The target is an HTH luxR-type domain-containing protein from Roseobacteraceae, possibly a single domain of it.

Target sequence: MSGLGHRESQIARDYASGESYQQIADRLCLAPSTVRTHLAAIYRKLGVSSKLDLRDRLGAGALHGGSLRDRN

Starting antibody Fv, with heavy (HC) and light (LC) chains each numbered sequentially: VH: EVQLQQSGAELVRAGSSVKMSCKASGYTFTEYPMNWVKQRPGQGLEWIGYIFPGNGRTKYNEKFKGKTTLTVDKSSSTAYMQLRSLTSEDSAVYFCARKRFDGSIDGFDYWGQGTTLTVSS VL: DIQMTQTTSSLSASLGDRVTISCRASQDIEDNLNWYQQKPDGTVKLLIYYADDLYSGVPSRFSGSGSGTDYSLTISNLEQEDIATYFCQQYYSTPYTFGGGTKLEIK

Co-folded model of the target and the binder:
């Protein structure tokens, strides 16, 4: 995922797979506000602003450990 | 206090272009995307698109691709929407609105007052 | 695109009444639904987010309910200031889409 850090990529995948921000925070031992900050940054970096658009963006390229489409 | 102050009403001729503005204050402009919404009498509300001010990334409703261009000026915390090739169908009130997302709240929590556009033939 | 339907376009009620405004999505939107109030002067405010969470500063007589494809906004103890048009809006995917609106009038 271009532009996402390791923690951001992990959070993006988990959120897109159906986990709530609270479940992610609990599992990663992060404050909920930290997860929210990461999600906002993920949206900004990917240019998406909805859950399904995030899921589609990640499913097109990343959810199974590889890019399904590389448009470069 | 968060405020979105939009530019004044416009009366323009069909075939021309217009650029309207939305000045944000009271929050970090680059934190959340700025959205634009069209309201025609009897047509309800239509989402046009958004722009992320920090990096300029945009998403457009396909209906408005080719009609609209969204830009920002970070130094003045101002978002702009340009409409081109104007027709009477573009006569409407146009709102800017901030989409807040902080893991709990997710919605257009602040709206500008609207800019009325009238396109004359 | 996800279609949002508010079948009631206008609604008349008396002060003190309890009114319910319905909104239906063309597919499951996983509670990614907001309610907005537009006053006669054109001012728009967020009332409810995530289907049933009350936005800060909104009176408690407003409440949201529903899930999946069917959602409702309820206004209890109707007051004069509640004269407005009410819109639902999904944010599950772009394009974001709005219901057609329900105009609330006082008899």
């Amino acid at each position: 995922m271009s532009g996402l850090g390791h923690r951001e990529s992990q959070i993006a995948r988990d959120y897109a797979s159906g986990e709530s921000y609270q479940q992610i925070a609990d599992r990663l031992c992060l404050a909920p506000s930290t997860v929210r900050t990461h999600l906002a940054a993920i949206y900004r970096k990917l240019g998406v602003s909805s859950k399904l658009d995030l899921r589609d963006r990640l499913g097109a390229g990343a959810l199974h450990g590889g890019s399904l489409r590389d448009r470069n | 206090e968060v405020q979105l102050q939009q530019s004044g009403a416009e009366l323009v001729r069909a075939g021309s272009s217009v650029k309207m503005s939305c000045k944000a204050s009271g929050y970090t402009f680059t934190e959340y995307p700025m959205n634009w919404v069209k309201q025609r009498p009897g047509q309800g509300l239509e989402w046009i698109g958004y722009i992320f001010p920090g990096n300029g990334r945009t998403k457009y409703n396909e209906k408005f691709k080719g009609k609209t261009t969204l830009t920002v000026d970070k130094s003045s915390s101002t978002a702009y929407m340009q409409l081109r090739s104007l027709t009477s169908e573009d006569s409407a009130v146009y709102f800017c609105a901030r989409k807040r997302f902080d893991g709990s709240i997710d919605g257009f929590d602040y709206w500008g007052q609207g800019t009325t556009l009238t396109v004359s033939s | 695109d996800i279609q949002m339907t508010q079948t009631t376009s206008s609604l008349s009620a008396s002060l003190g009444d309890r009114v319910t405004i319905s909104c239906r999505a063309s597919q499951d939107i996983e509670d990614n639904l907001n309610w907005y109030q537009q006053k006669p002067d054109g001012t728009v405010k967020l009332l409810i987010y995530y289907a049933d969470d009350l936005y800060s500063g909104v009176p408690s007589r407003f409440s949201g309910s529903g899930s999946g494809t069917d959602y409702s906004l309820t206004i209890s103890n109707l007051e004069q200031e509640d004269i407005a048009t009410y819109f639902c809006q999904q944010y599950y995917s772009t394009p974001y889409t709005f219901g057609g609106g329900t105009k609330l009038e006082i008899k």

All structures and effects on binding described here are computational predictions, not measurements.

The first step, LC Tyr96Gln, changes a CDR-L3 tyrosine that hydrogen bonds to both the backbone and the side chain of target Ser49. Predicted affinity decreases sharply, and the starting design remains the working design. The variant has no reliable binding pose. Glutamine can also form hydrogen bonds, but it probably lacks the reach and rigidity with which the ring presents its hydroxyl to this target loop.

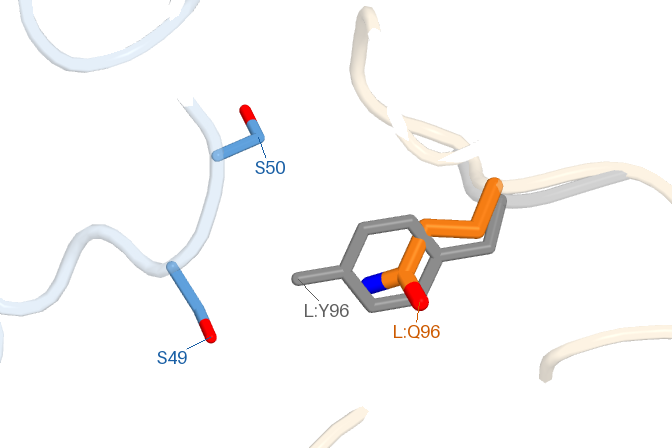
LC Tyr96Gln, laid onto the earlier pose near target Ser49 and Ser50, with the old side chain gray, the new one orange and target residues blue. Only one of the repeated predictions is pictured each time, with dashes for its possible hydrogen bonds; the description keeps to bonds found in a majority of the models.

HC Pro33Val replaces a CDR-H1 proline that only grazes target Ser49. This variant is expected to be a much weaker binder and is discarded. It cannot be placed on the target with confidence. So faint a contact does not explain the loss; proline may instead matter by restraining the antibody's backbone beside the interface.

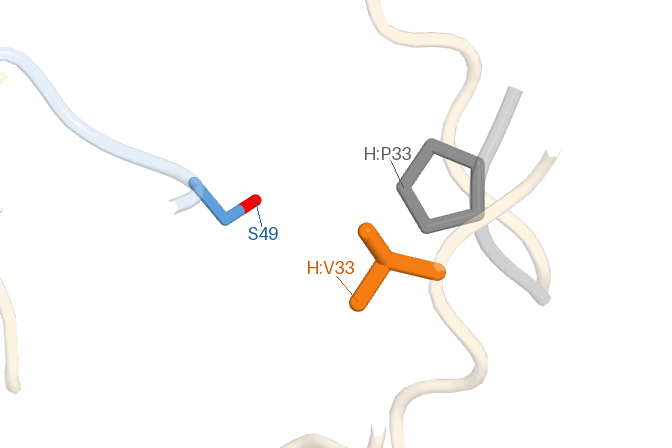
HC Pro33Val beside target Ser49.

In CDR-L1, LC Asn32Leu alters a residue with no consistent target contact. The replacement is predicted to strengthen binding and enters the working design. Leucine packs against target Lys51, while HC Phe101 gains contact with target Arg36. Although lysine ends in a charge, its stem is hydrocarbon, and leucine plausibly covers that stem better than the polar asparagine does.

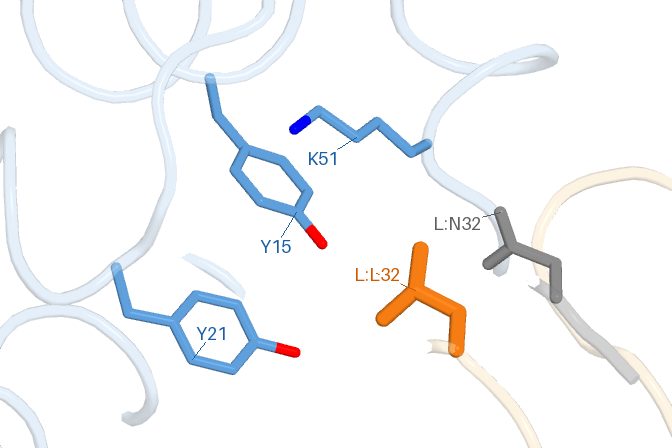
LC Asn32Leu with target Tyr15, Tyr21 and Lys51.

The next step is HC Tyr50Asp in CDR-H2, where the tyrosine hydrogen bonds to the backbone of target Gly47 and Ser49 and rests against target Val48 and Ser49. A large decrease in predicted affinity follows, so the tyrosine stays. No dependable pose emerges. Aspartate is probably too short to fill the ring's space, and it would bring a negative charge toward backbone carbonyls to which it cannot donate a hydrogen bond.

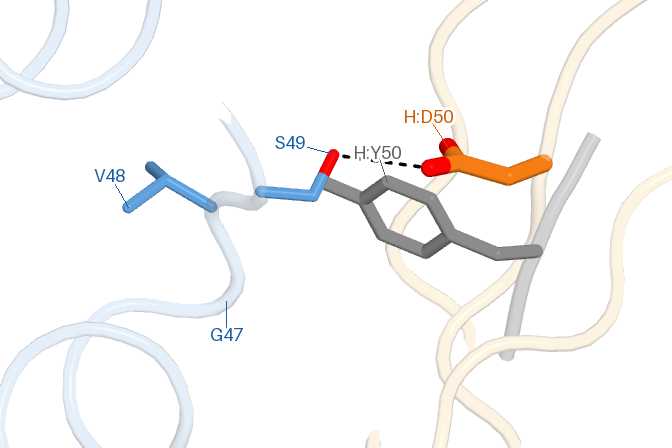
HC Tyr50Asp at target Gly47, Val48 and Ser49.

HC Lys59Arg, also in CDR-H2, keeps the positive charge of a residue that only brushes target Asp53. It is predicted to destabilize the complex and is not retained. Arginine does pack on target Asp53 and forms salt bridges with it and target Asp56, and some other contacts appear. However, HC Tyr50 loses its bond to the target Gly47 backbone, and HC Phe52 leaves target Tyr43 and Arg44. The new charge pairing seems to come at the expense of the neighboring aromatic contacts.

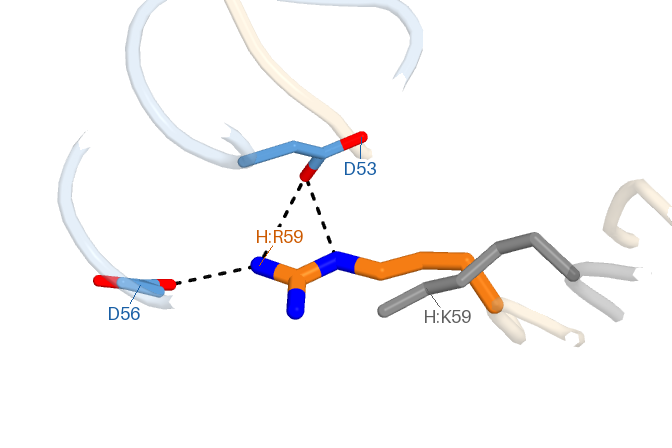
HC Lys59Arg with target Asp53 and Asp56.

LC Ser93Asn enlarges a small CDR-L3 residue lying against target Leu52. Predicted affinity falls steeply, and serine is kept. The binding mode becomes uncertain, so the cause can only be inferred: the bulkier amide may crowd a spot where the loop runs close to the target.

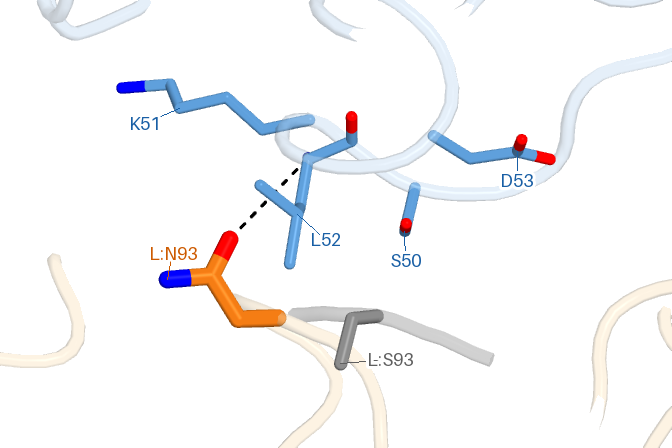
LC Ser93Asn alongside target Ser50, Lys51, Leu52 and Asp53.

Its neighbor is changed by LC Tyr92Leu. The tyrosine packs on target Lys51 and Leu52 and makes backbone-to-backbone hydrogen bonds with both. The variant is expected to be a stronger binder and becomes the working design. Leucine preserves all of these interactions, while HC Tyr50 and LC Tyr96 lose some contact with target Ser49. The contacts alone do not account for the gain, though a compact aliphatic side chain may fit the lysine stem and target leucine more comfortably than a ring.

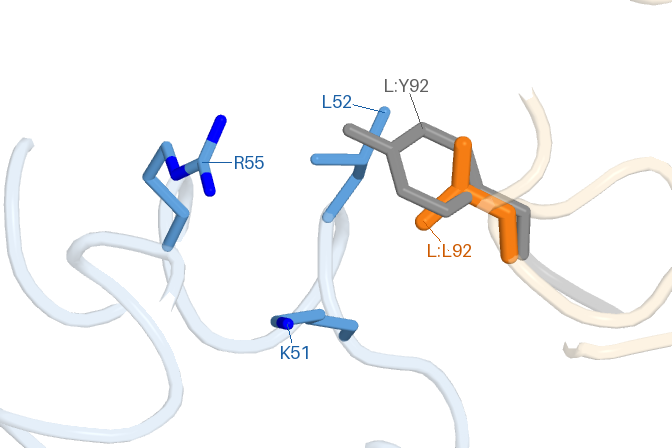
LC Tyr92Leu near target Lys51, Leu52 and Arg55.

In CDR-H3, HC Asp106Ile replaces an aspartate that hydrogen bonds to target Tyr21. The change is predicted to weaken binding and is dropped. Isoleucine finds no lasting contact with the target, and HC Arg57 loses its bond to the target Leu46 backbone, although HC Tyr50 regains contact with target Val48 and Ser49. The likely cost is that a polar interaction is given up with no hydrophobic packing at that position in return.

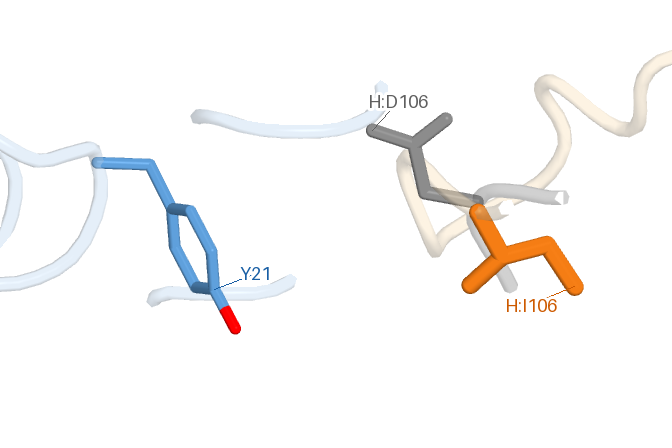
HC Asp106Ile and target Tyr21.

HC Phe101Trp/LC Tyr50Phe alters two aromatic residues together. The CDR-H3 phenylalanine lies on the target helix at Ala40 and Tyr43, and the CDR-L2 tyrosine lies on target Tyr21. The pair is predicted to destabilize the complex severely, and neither replacement is carried forward. The variant adopts no credible pose. Tryptophan may be too large for the space against the helix, but this step cannot separate that effect from the loss of the tyrosine hydroxyl.

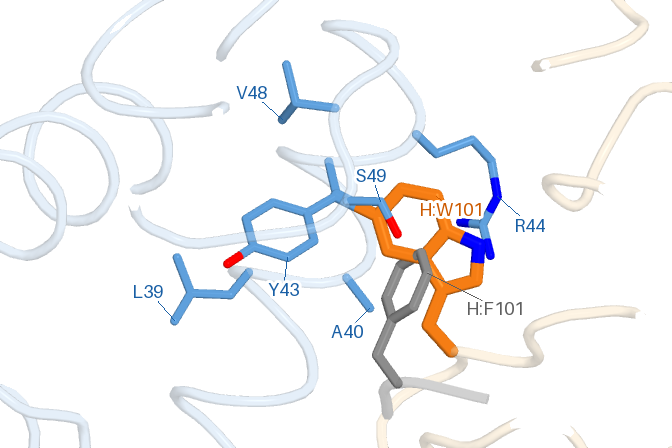
HC Phe101Trp among target Leu39, Ala40, Tyr43, Arg44, Val48 and Ser49.

LC Tyr91Leu concerns a CDR-L3 residue in marginal contact with target Ser50 and Lys51. Predicted affinity is essentially unchanged, and the working design keeps its tyrosine. Leucine still skims target Ser50, while LC Leu32 loses its packing on target Lys51 and LC Leu92 its backbone bond to that residue. The ring appears to contribute little directly, and these nearby losses carry no evident penalty.

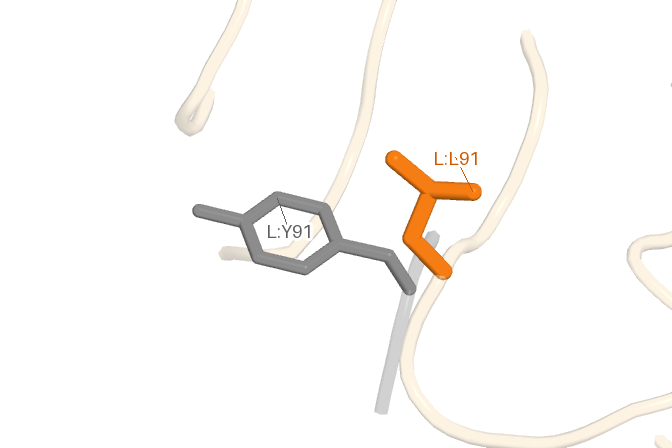
LC Tyr91Leu, with no target residue close enough to be drawn.

With LC Leu92Arg, a charge is introduced where leucine packs on target Lys51 and Leu52 and bonds to their backbone. The result is expected to be a far weaker binder, so leucine remains. Arginine keeps its contacts with target Lys51 but loses those with target Leu52, and it sits near the positive charges of target Lys51 and Arg55. LC Leu32 also disengages from target Lys51, and the heavy-chain contacts rearrange. Repulsion is a likely cause, consistent with the better predictions for uncharged tyrosine and leucine here.

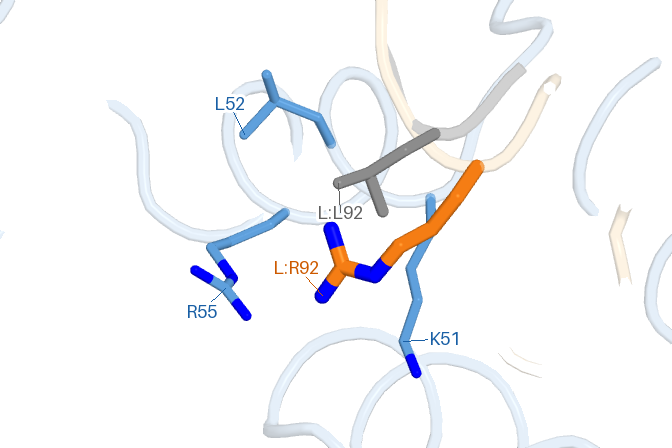
LC Leu92Arg facing target Lys51, Leu52 and Arg55.

HC Tyr50Phe removes only the hydroxyl from a residue that, in the working design, hydrogen bonds to the target Gly47 backbone. Predicted affinity decreases, and the replacement is set aside. Phenylalanine packs on target Val48 and Ser49, and HC Lys59 gains a salt bridge with target Asp53, but these apparently do not make up for the missing bond. Together with the larger predicted loss for aspartate, this suggests that both the ring and its hydroxyl contribute.

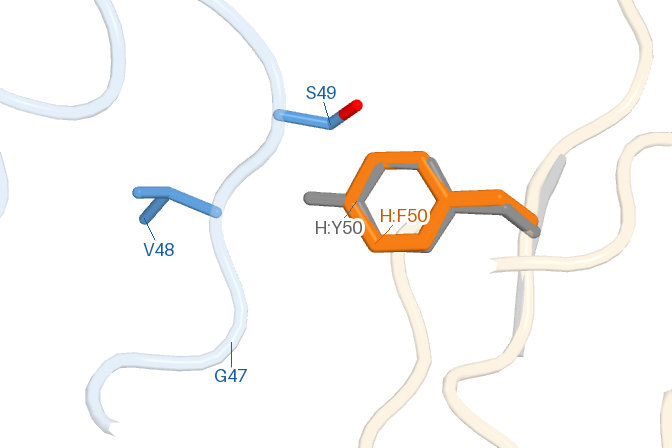
HC Tyr50Phe against target Gly47, Val48 and Ser49.

The step HC Phe101Gln/HC Ser104Asp changes two CDR-H3 residues: the phenylalanine on target Ala40 and Tyr43, and a serine at the fringe of target Arg36. The combination is predicted to stabilize the complex, and both replacements join the working design. Glutamine packs on target Arg36 and Tyr43, aspartate forms a salt bridge with target Arg36, and HC Tyr50 recovers its contacts with target Val48 and Ser49. A more polar, acidic loop plausibly suits this arginine-bearing helix, although neither replacement is tested alone and the credit cannot be divided.

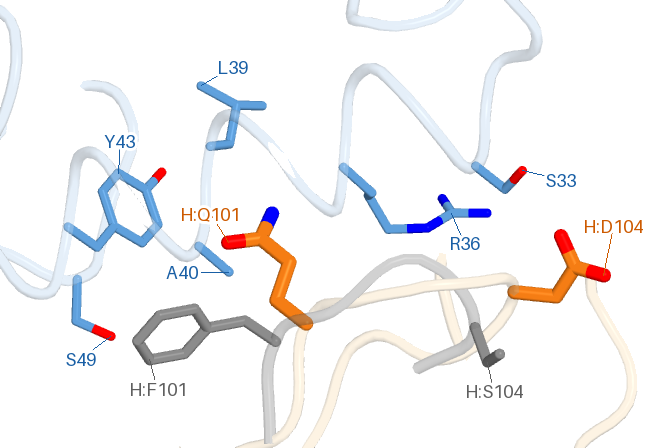
HC Phe101Gln/HC Ser104Asp with target Ser33, Arg36, Leu39, Ala40, Tyr43 and Ser49.

LC Thr94His replaces a CDR-L3 threonine that both packs on and hydrogen bonds to target Asp53. It is predicted to weaken binding and is not adopted. Histidine touches target Ser49, Ser50 and Asp53, but its hydrogen bond goes to Ser50, and the pose shifts. Amid some new heavy-chain contacts, HC Tyr50 loses its packing on target Val48 and its bond to the target Ser49 backbone, and HC Phe52 loses target Tyr43. The larger ring probably pushes the antibody away from its earlier fit.

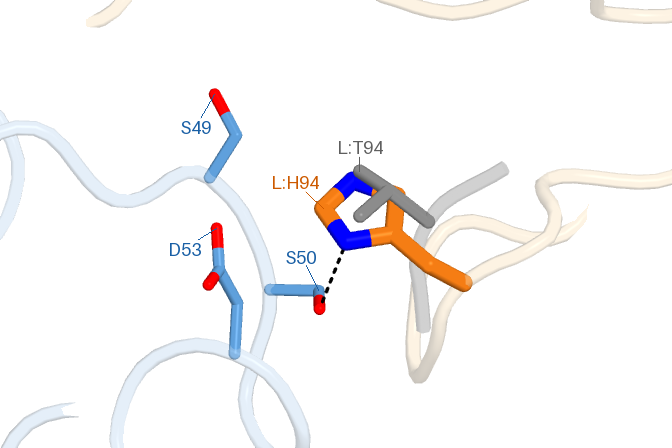
LC Thr94His near target Ser49, Ser50 and Asp53.

In CDR-H2, HC Asn55Asp exchanges an amide for a carboxylate at a residue hydrogen bonded to the target Arg44 backbone. The variant is expected to be a weaker binder, and asparagine is retained. Aspartate makes no persistent contact, despite the nearby arginine, and the easing of a like-charge approach between HC Arg57 and target Arg57 does not compensate. Asparagine most likely donates its hydrogen bond to a backbone carbonyl, which a carboxylate cannot do.

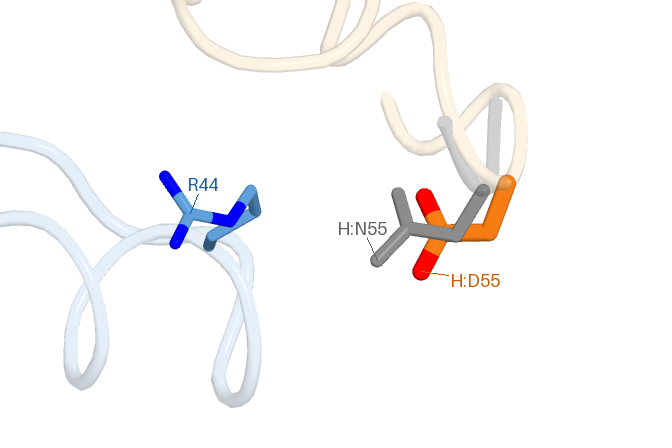
HC Asn55Asp beside target Arg44.

LC Tyr50Leu substitutes an aliphatic side chain for the CDR-L2 ring resting on target Tyr21. Predicted affinity stays about level, and the working design is left as it is. Leucine also packs on target Tyr21, while HC Arg57 loses its bond to the target Leu46 backbone. Nonpolar contact seems sufficient here. This tolerance hints that tryptophan was the more disruptive part of HC Phe101Trp/LC Tyr50Phe, without establishing it.

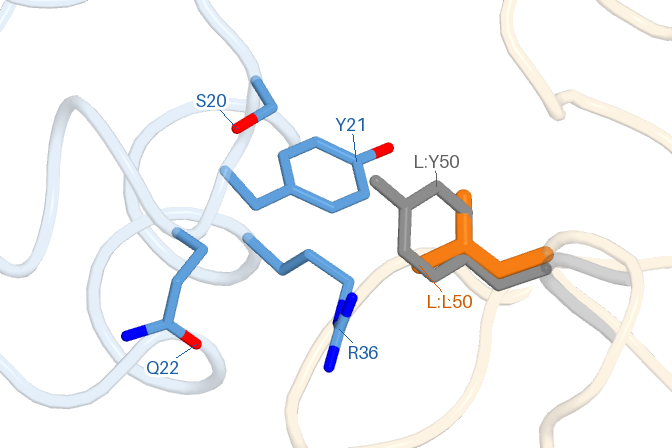
LC Tyr50Leu with target Ser20, Tyr21, Gln22 and Arg36.

The best design overall carries HC Phe101Gln/HC Ser104Asp and LC Asn32Leu/LC Tyr92Leu. It is expected to be a much stronger binder than the starting antibody, although its modelled interface is only moderately confident.

Final sequence: VH: EVQLQQSGAELVRAGSSVKMSCKASGYTFTEYPMNWVKQRPGQGLEWIGYIFPGNGRTKYNEKFKGKTTLTVDKSSSTAYMQLRSLTSEDSAVYFCARKRQDGDIDGFDYWGQGTTLTVSS VL: DIQMTQTTSSLSASLGDRVTISCRASQDIEDLLNWYQQKPDGTVKLLIYYADDLYSGVPSRFSGSGSGTDYSLTISNLEQEDIATYFCQQYLSTPYTFGGGTKLEIK

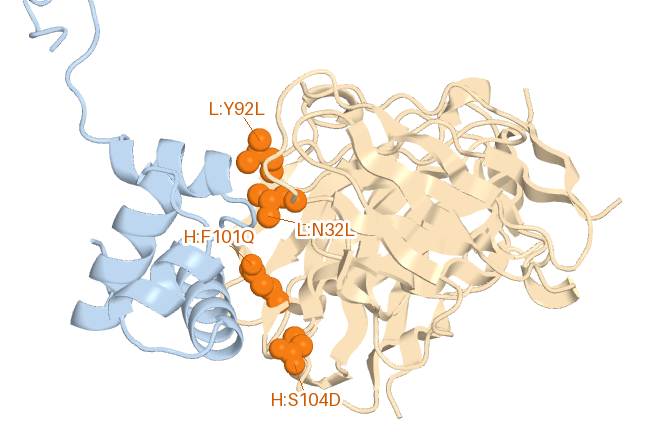
The whole final complex, with the target pale blue, the antibody pale orange and the side chains that differ from the start as orange spheres.

The predictions favor a binder that engages the target from Arg44 to Asp53, with many of its hydrogen bonds directed at the backbone. Tyrosines at HC 50 and LC 96 supply the reach and hydroxyls for the target loop from Gly47 to Ser49, and asparagine at HC 55 bonds to the target Arg44 backbone. HC Phe52 packs against this region and target Tyr43, while proline is preferred to valine at nearby HC 33. Around target Lys51 and Leu52, the predictions favor leucines at LC 32 and LC 92, followed by the small LC Ser93 and by LC Thr94, which bonds to target Asp53. Toward target Arg36, they favor a polar, acidic CDR-H3, with glutamine at HC 101 and aspartate at HC 104 as a pair, and aspartate kept at HC 106. LC 50 and LC 91 accept either tyrosine or leucine.

The changes to avoid, on these predictions, are positive charge near target Lys51 and Arg55, added bulk at LC 93 and LC 94 and possibly HC 101, and carboxylates in place of groups that hydrogen bond to the target backbone. A new salt bridge is not sufficient in itself, as arginine at HC 59 illustrates; it appears to help only when the surrounding packing and backbone bonds are preserved.